Fitting a helical minibinder to an ACT domain-containing protein

A protein surface that mixes greasy side chains, acidic groups and exposed backbone poses a chemical problem: a binder has to cover the nonpolar parts without leaving polar groups buried and unpartnered. Here that surface is formed by strands and loops of an ACT domain-containing protein from Kiloniella, and the binder is a 76-residue helical miniprotein. All structures and outcomes below come from computational prediction, and none from an assay.

Target sequence: MANTIILTVIGSDRPGLVDDLSTMVNKHGGNWLESRMTRLSSNFAGIVRVSVPETNHEALERDIQSLGCANCQLIIEQEAKAGADEALRELSLEIIGPDHPGIVQDISHALAEKKIGINEISTDCQDGAMSSERIFSAEINIAIPTSIPVDSIRDQLEELANQLFVDITMDDLQGTVTRI

Starting binder sequence: SPYAGLSPEEARRAIFRETLQQMMYLARQVVVEGAISEEEGARRFEAIVQASGLSEADKARVRRLFNIILAMFRAQ

The predicted pose of the binder on its target:
Amino acid sequence: MANTIILTVIGSDRPGLVDDLSTMVNKHGGNWLESRMTRLSSNFAGIVRVSVPETNHEALERDIQSLGCANCQLIIEQEAKAGADEALRELSLEIIGPDHPGIVQDISHALAEKKIGINEISTDCQDGAMSSERIFSAEINIAIPTSIPVDSIRDQLEELANQLFVDITMDDLQGTVTRI
Amino acid sequence: SPYAGLSPEEARRAIFRETLQQMMYLARQVVVEGAISEEEGARRFEAIVQASGLSEADKARVRRLFNIILAMFRAQ
């Protein structure tokens, strides 16, 4: 039986939160496997893949909720089964250009419409010192089936770049960085 | 120095963003405000690029982005 669970944590950040979480996982016979966790402003959020005996799941949840983060929320889910065994290729995108309202929606919709999965996305929008114009930037790690030619993805990203007035650089970690 | 204490990659990104901000301002002056002719805008653009601390690869990106920004303002 699979004992792997996904912990979703969200709440107010404080020093030692990750240490307390990892200590509680250990206390219940668990093993901290993989995680994506970050602080943004005064908030902390993330997901953690842990292995823990199923009989200990409820006790672990109770202990984590008592960690003195009164506004922390914890969601425990069983790890979803992987779908069909499909080899994936990771590509890194860097997107930069003038900001506009809805730019993240436009980017995410275009990727979703092409059935391109997003593993990680990081965005930033900064004002200029000399201008009220804002610059949008994003770093996106996407996953595509290895059966799909990179040239096909490149053509799709070029269309996206033209539609959104942005520059897209694609880094195929197995090959040369390609201008879009 | 605004780049003191930054890693080389952090400094490169900061320089790139600052250059792009100057390009946005310049493009607005050319297209939206009409305060600078396109010919003068091209000269000032190249001066900004040459005075920048950008790598040759990043200079190429900035040139593409300047054209994109001009096209965006023209489409408005």
């Amino acid at each position: 039986m699979a004992n792997t669970i996904i912990l979703t944590v969200i709440g107010s950040d404080r020093p030692g939160l990750v240490d307390d979480l990892s200590t509680m996982v250990n206390k219940h016979g668990g093993n901290w496997l993989e995680s994506r966790m970050t602080r943004l402003s005064s908030n902390f959020a993330g997901i953690v893949r842990v292995s823990v005996p199923e009989t200990n799941h409820e006790a672990l949840e109770r202990d984590i909720q008592s960690l003195g983060c009164a506004n922390c929320q914890l969601i425990i889910e069983q790890e979803a089964k992987a779908g069909a065994d499909e080899a994936l290729r990771e590509l890194s995108l860097e997107i930069i250009g003038p900001d506009h309202p809805g730019i993240v929606q436009d980017i995410s919709h275009a990727l979703a419409e092409k059935k391109i999965g997003i593993n990680e996305i990081s965005t930033d929008c900064q004002d200029g010192a000399m201008s009220s114009e804002r610059i949008f930037s994003a770093e996106i790690n996407i996953a595509i089936p290895t059966s799909i030619p990179v040239d096909s993805i490149r053509d799709q990203l070029e269309e996206l770049a033209n539609q959104l007035f942005v520059d897209i650089t694609m880094d195929d970690l197995q090959g040369t960085v390609t201008r879009i | 120095s605004p780049y003191a204490g930054l890693s080389p990659e952090e400094a490169r990104r900061a320089i790139f963003r600052e250059t792009l901000q100057q390009m946005m301002y310049l493009a607005r002056q050319v297209v939206v405000e009409g305060a600078i002719s396109e010919e003068e805008g091209a000269r000032r653009f190249e001066a900004i690029v040459q005075a920048s601390g950008l790598s040759e690869a990043d200079k190429a990106r900035v040139r593409r982005l300047f054209n994109i920004i001009l096209a965006m303002f023209r489409a408005q």

In the starting model, binder helix 1 lays Phe16, Leu20 and Met24 across target Ile96, Pro98 and Ile135. Helix 3 adds Leu65, Ile68, Ile69 and Met72, spanning target Ile96, Pro98 and Phe165, while binder arginines pair with nearby acids. Each step changes only the binder and is compared with the working design, meaning the best one so far.

Step 1. What happens when the starting binder receives Phe16Val, Arg17Gly, Arg28Ile and Leu65Arg?

Result: The variant underperforms in silico by a wide margin and is dropped. Beforehand, Phe16 and Leu65 both rest on target Ile96, Arg28 pairs with target Glu133, and Arg17 only grazes the surface. Afterwards the model cannot place the binder reliably. Thinning the cover over Ile96 while bringing a charge beside it is a plausible cause, though no change is isolated.

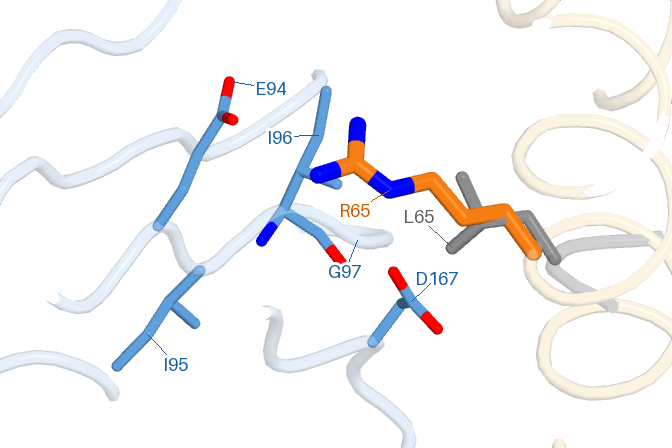
Leu65Arg is overlaid on the earlier pose near target Ile96 and Asp167, with the old side chain gray, the new one orange and target residues blue. Throughout, dashed lines are the polar contacts of just the one model drawn; the text goes by what most predictions agree on, which may be fewer bonds.

Step 2. How does the binder fare with Leu20Glu and Arg61Pro?

Result: It underperforms badly, so the start remains the working design. Leu20 ordinarily sits against target Ile96 and Ile135, while Arg61 forms salt bridges with target Glu94 and Asp167 and a hydrogen bond to Thr169. No dependable pose emerges for the variant. Either change could be responsible, since glutamate puts a charge on a greasy patch, and proline removes the pairing and may distort helix 3.

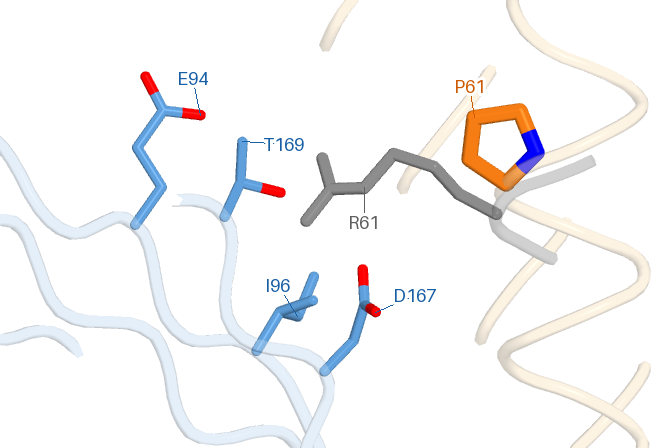
Arg61Pro is shown with target Glu94, Ile96, Asp167 and Thr169.

Step 3. What do Arg61Tyr and Arg64Gly do together?

Result: This pair greatly underperforms in silico and is set aside. Both arginines pair with target Asp167, and Arg61 also reaches target Glu94. With neutral residues in their place, the binder's position becomes uncertain. This suggests that the acidic patch needs positive partners, although glycine may also loosen the helix.

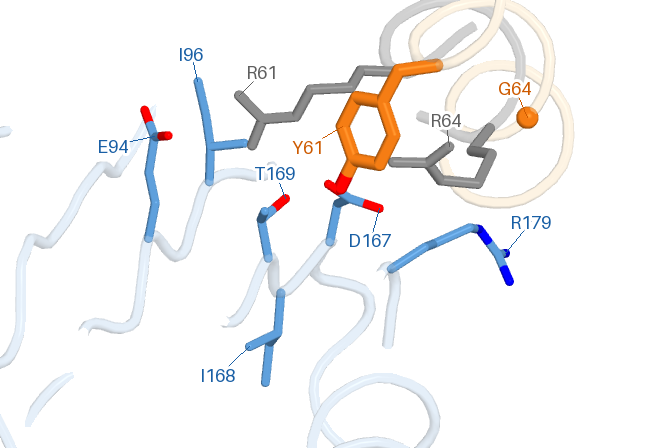
Arg61Tyr and Arg64Gly are overlaid on the earlier pose beside target Glu94, Asp167 and Arg179.

Step 4. What is the effect of Arg28Tyr alone?

Result: The variant roughly matches the working design, which keeps Arg28. The salt bridge to target Glu133 disappears, and tyrosine finds no lasting contact to replace it. That bridge therefore seems to contribute little, as is common when water competes for a charged pair.

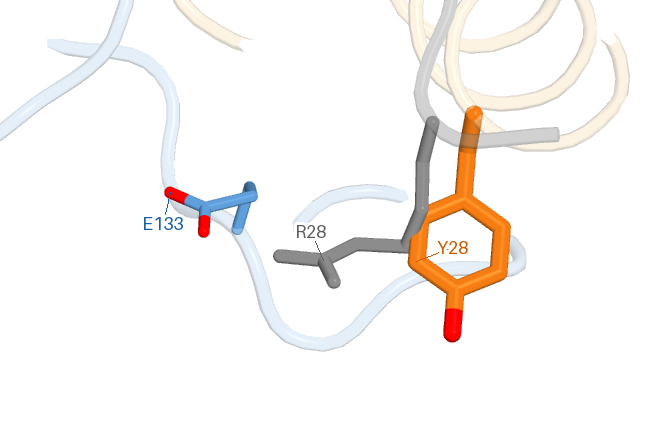
Arg28Tyr is shown with target Glu133.

Step 5. Where do Arg13Tyr, Arg28Lys, Arg64His and Ala71Trp leave the design?

Result: It underperforms, and none of the changes is kept. Arg13, Arg28 and Arg64 pair with target Glu139, Glu133 and Asp167 respectively, and Ala71 just brushes target Phe165. The variant has no trustworthy pose to inspect. Lysine preserves a charge, so likelier causes are the charges lost at 13 and 64 or the bulk added at 71.

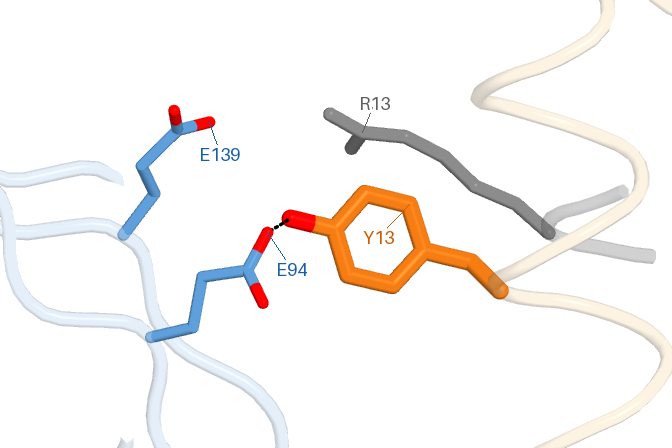
Arg13Tyr is shown with target Glu94 and Glu139.

Step 6. What follows from Met24Ala?

Result: The variant outperforms the start in silico and becomes the working design. Methionine lies against target Pro98, Glu133 and Ile135, whereas alanine reaches only Glu133. Binder Arg28 now also leans on Glu133, and binder Gln21 leaves Ile135. The smaller side chain may let this version of helix 1 settle differently, but the contacts do not clearly explain the gain.

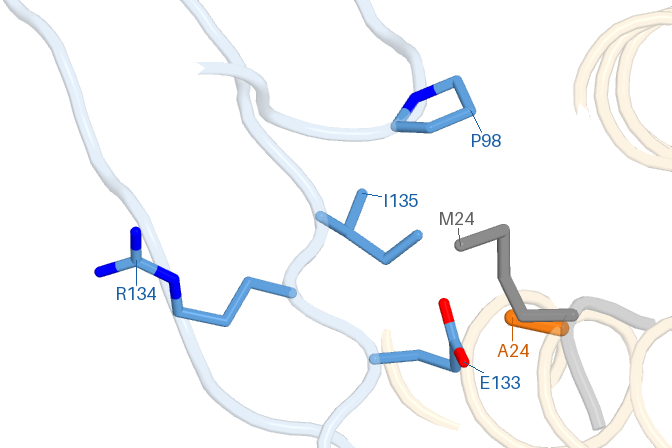
Met24Ala is shown with target Pro98, Glu133 and Ile135.

Step 7. How do Arg17Asn and Ile69Glu compare with the working design?

Result: They underperform it and are discarded. Arg17 hydrogen-bonds to target Gln126, but asparagine holds no steady contact. Ile69 rests on target Pro98, whereas Glu69 lies against target Gly128, Ala129, Met130 and Ile135, hydrogen-bonding to the backbone of Ala129 and Met130. These contacts belong to a different pose of the binder, so they cannot be read as additions to the old interface.

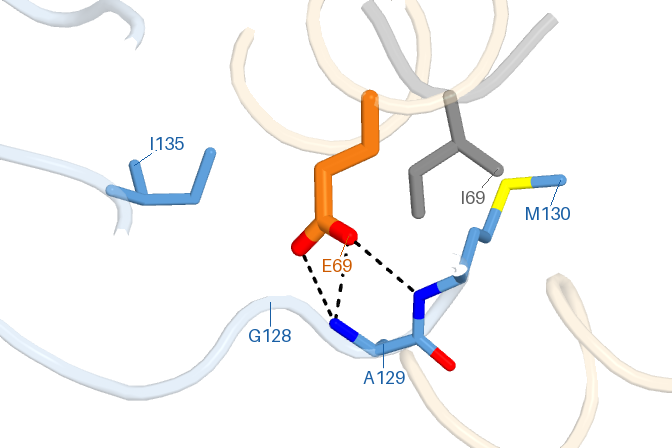
Ile69Glu is shown by target Gly128, Ala129, Met130 and Ile135, with the old binder overlaid on the new pose.

Step 8. What comes of Arg17Ser, Arg64Tyr, Ile68Arg and Phe73Asn?

Result: In silico the combination underperforms severely, and the working design stands. The replaced residues contact target Gln126 (Arg17), Asp167 and Arg179 (Arg64), Phe165 and Asp167 (Ile68), and Glu133 (Phe73). No convincing complex is predicted without them. Losing a salt bridge and nonpolar packing along helix 3 may account for this, but the blame cannot be divided.

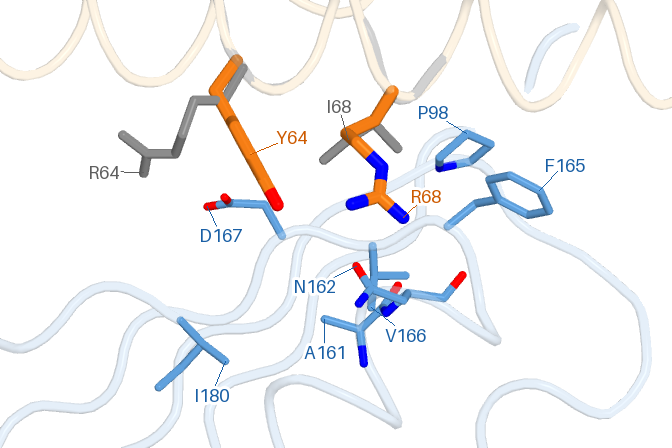
Ile68Arg and Arg64Tyr are overlaid on the earlier pose near target Phe165, Val166 and Asp167.

Step 9. How does the binder respond to Arg28Met, Arg61Glu, Leu65Gln and Ala75Gly?

Result: It underperforms by a large margin, and nothing is carried forward. Arg61 pairs with target Glu94 and Asp167, Leu65 covers target Ile96, Arg28 meets target Glu133, and Ala75 scarcely reaches target Phe165. The variant's placement is unresolved. Glutamate at 61 would face acids that should repel it, and glutamine at 65 would make a greasy contact polar, so both are reasonable suspects.

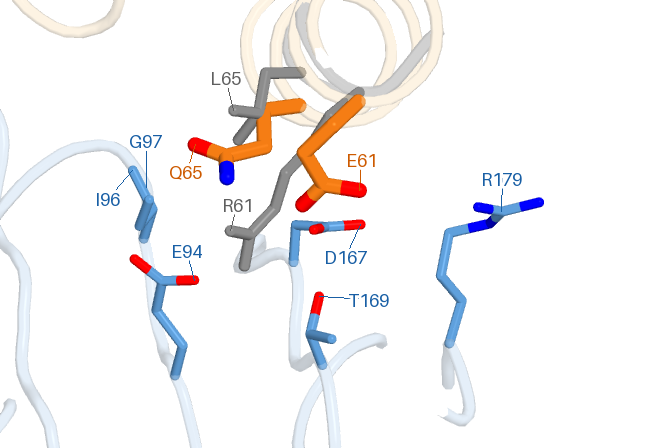
Arg61Glu and Leu65Gln are overlaid on the earlier pose near target Glu94, Ile96 and Asp167.

Step 10. What happens with Arg17Phe and Gln21Asp?

Result: The pair outperforms the working design by a wide margin in silico, and both changes are kept. Phe17 gives up arginine's hydrogen bond to target Gln126 but lies against Ile96, Gln126 and Ile135. Gln21 hydrogen-bonds to the backbone of target Asp127; Asp21 instead bonds to the backbone of target Ala129, Met130 and Ser131, and to the Ser131 side chain. A short carboxylate suits a loop offering backbone NH groups, and an aromatic ring suits the isoleucines. Both may help, but their shares are unknown.

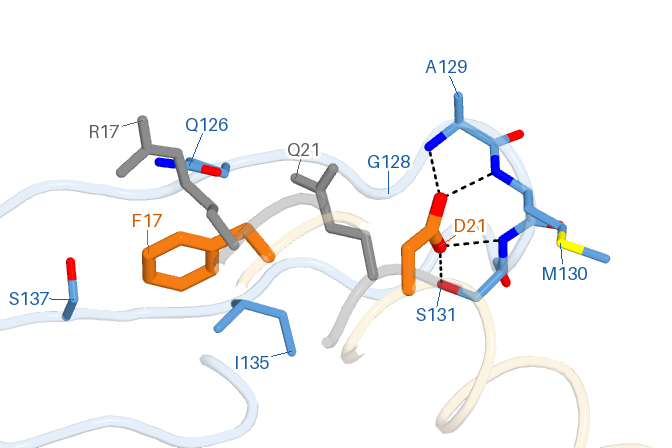
Gln21Asp and Arg17Phe are shown with target Gln126, Ala129, Met130, Ser131 and Ile135.

Step 11. What do Met23Gly, Ala24Met, Ile69Ser and Met72Trp do together?

Result: This variant outperforms the working design and takes its place. Trp72 keeps methionine's contacts with target Pro98 and Phe165 and extends to His100. The restored Met24 again reaches target Pro98 and Ile135, Ser69 loses isoleucine's hold on Pro98, and position 23 has no stable contact either way. Binder Leu20 and Ala75 also settle onto target Ile135 and Phe165 respectively. Broader nonpolar coverage may explain the gain, though no single change can claim it. Alanine at 24 is evidently not required.

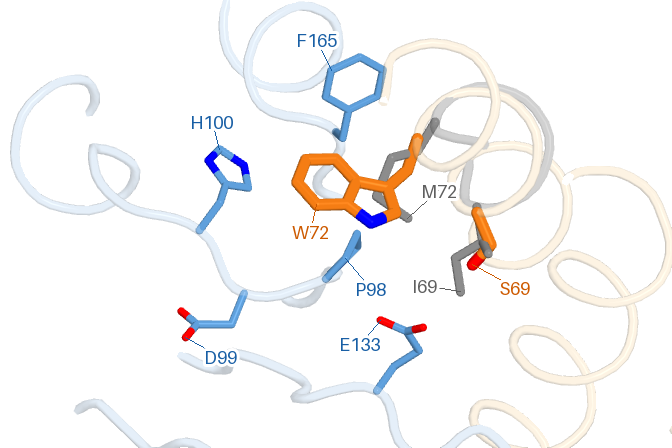
Met72Trp and Ile69Ser are shown with target Pro98, His100 and Phe165.

Step 12. Where do Phe17Leu, Leu20Tyr, Ala71Gly and Phe73Met lead?

Result: The variant comes out about level in silico and is not adopted. Leu17 only skims target Gln126 and Ile135, and Gly71 nearly loses target Phe165. Tyr20, however, adds target Ile96 and Gly97 to leucine's contact with Ile135, Met73 stays on target Glu133, and binder Arg13 gains a salt bridge to target Glu94. The gains and losses may cancel.

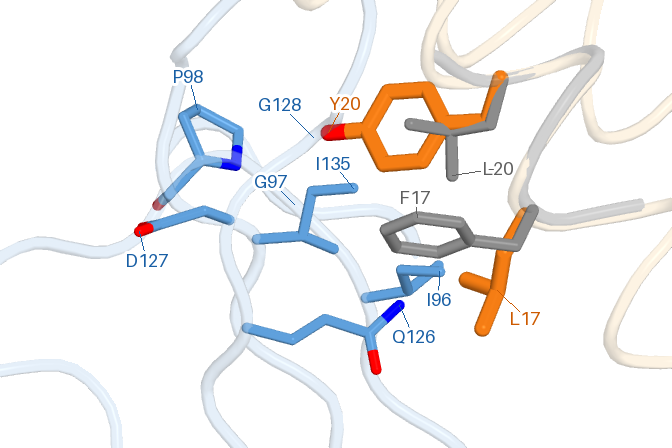
Leu20Tyr and Phe17Leu are shown with target Ile96, Gly97, Gln126 and Ile135.

Step 13. What does Leu20Phe do by itself?

Result: It performs on a par with the working design, so Leu20 stays. Like tyrosine, phenylalanine spreads from target Ile135 onto Ile96 and Gly97, and binder Arg13 again pairs with target Glu94. The position appears to have room for a ring, but the extra contact brings no clear predicted benefit.

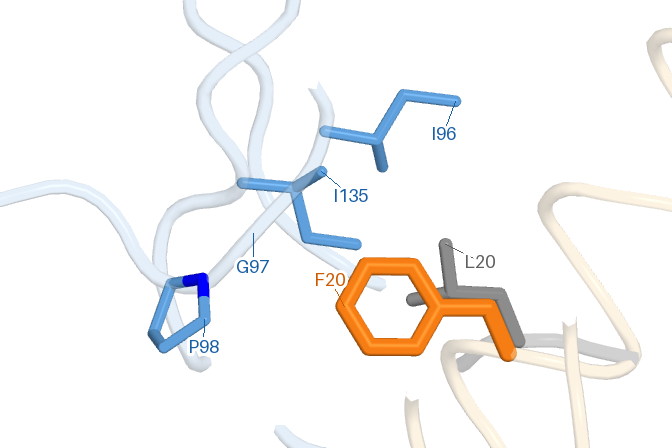
Leu20Phe is shown with target Ile96, Gly97, Pro98 and Ile135.

Step 14. How does Trp72Tyr fare?

Result: The two designs are about even in silico, and Trp72 is retained. Tyrosine still covers target Pro98 and Phe165 but misses His100. Either ring seems adequate, which implies that reaching His100 matters little.

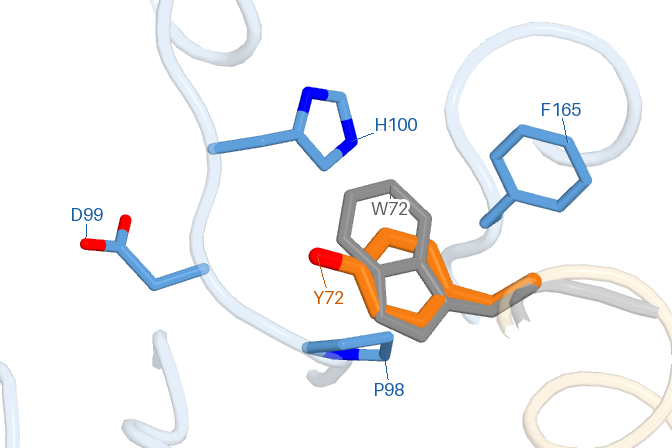
Trp72Tyr is shown with target Pro98, His100 and Phe165.

Step 15. What is the effect of Leu65Arg alone?

Result: This change heavily underperforms and is rejected. Leucine fits against target Ile96 and Asp167, whereas arginine offers just a hydrogen bond to the backbone of target Phe165. Binder Arg61 also loses its packing and backbone hydrogen bond with target Glu94, and Met24 leaves target Pro98. Despite the neighbouring acid, position 65 apparently needs a nonpolar side chain. The same change may have contributed to the outcome of step 1.

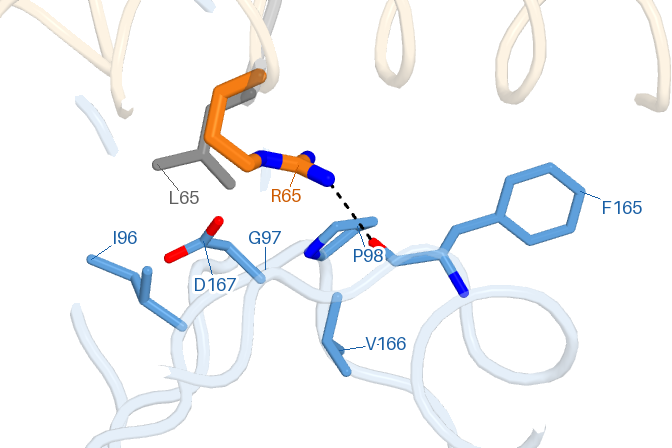
Leu65Arg is shown with target Ile96, Phe165 and Asp167.

Step 16. What follows from Arg64Lys and Ile68Met?

Result: The pair underperforms in silico, leaving the working design unchanged. Lys64 keeps the salt bridge to target Asp167 but no longer touches target Arg179. Met68 keeps target Phe165 and Val166 but loses Asp167. Meanwhile binder Arg61 stops packing against target Glu94 and Ile96 and sits near the like charge of Arg179. Even conservative changes may thus unsettle a neighbour, though neither is tested alone.

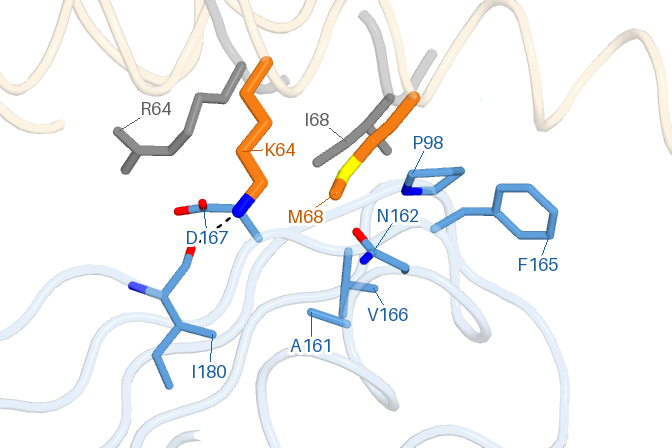
Ile68Met and Arg64Lys are shown with target Phe165, Val166 and Asp167.

The best design overall is the one from step 11, which far outperforms the start in silico. It carries Arg17Phe, Gln21Asp, Met23Gly, Ile69Ser and Met72Trp, with position 24 back at methionine.

Final binder sequence: SPYAGLSPEEARRAIFFETLDQGMYLARQVVVEGAISEEEGARRFEAIVQASGLSEADKARVRRLFNISLAWFRAQ

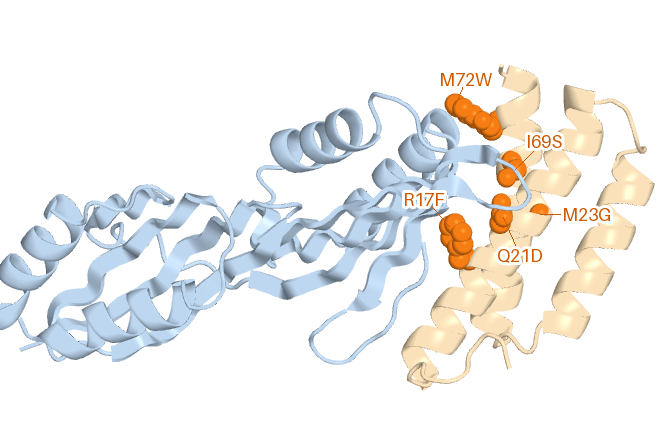
The final complex is shown with the target pale blue, the binder pale orange and side chains that differ from the start as orange spheres.

The predictions favor a binder with a nonpolar centre and well-matched polar edges. On helix 1, that means hydrophobic side chains at 16, 17 and 20 over target Ile96 and Ile135, along with aspartate at 21 to accept hydrogen bonds from the target loop at Ala129 to Ser131. On helix 3, they favor leucine at 65 against target Ile96, isoleucine at 68 and an aromatic ring at 72 by target Phe165, and arginines at 61 and 64 facing the acidic patch of target Glu94 and Asp167.

There is latitude at binder position 20, which accepts phenylalanine, and at 28 and 72, which accept tyrosine, while the preferred size at 24 may depend on its neighbours. The clearest thing to avoid is arginine at 65. Evidence from combined changes also argues against charges at 20, 68 and 69, and against replacing the arginines at 61 and 64.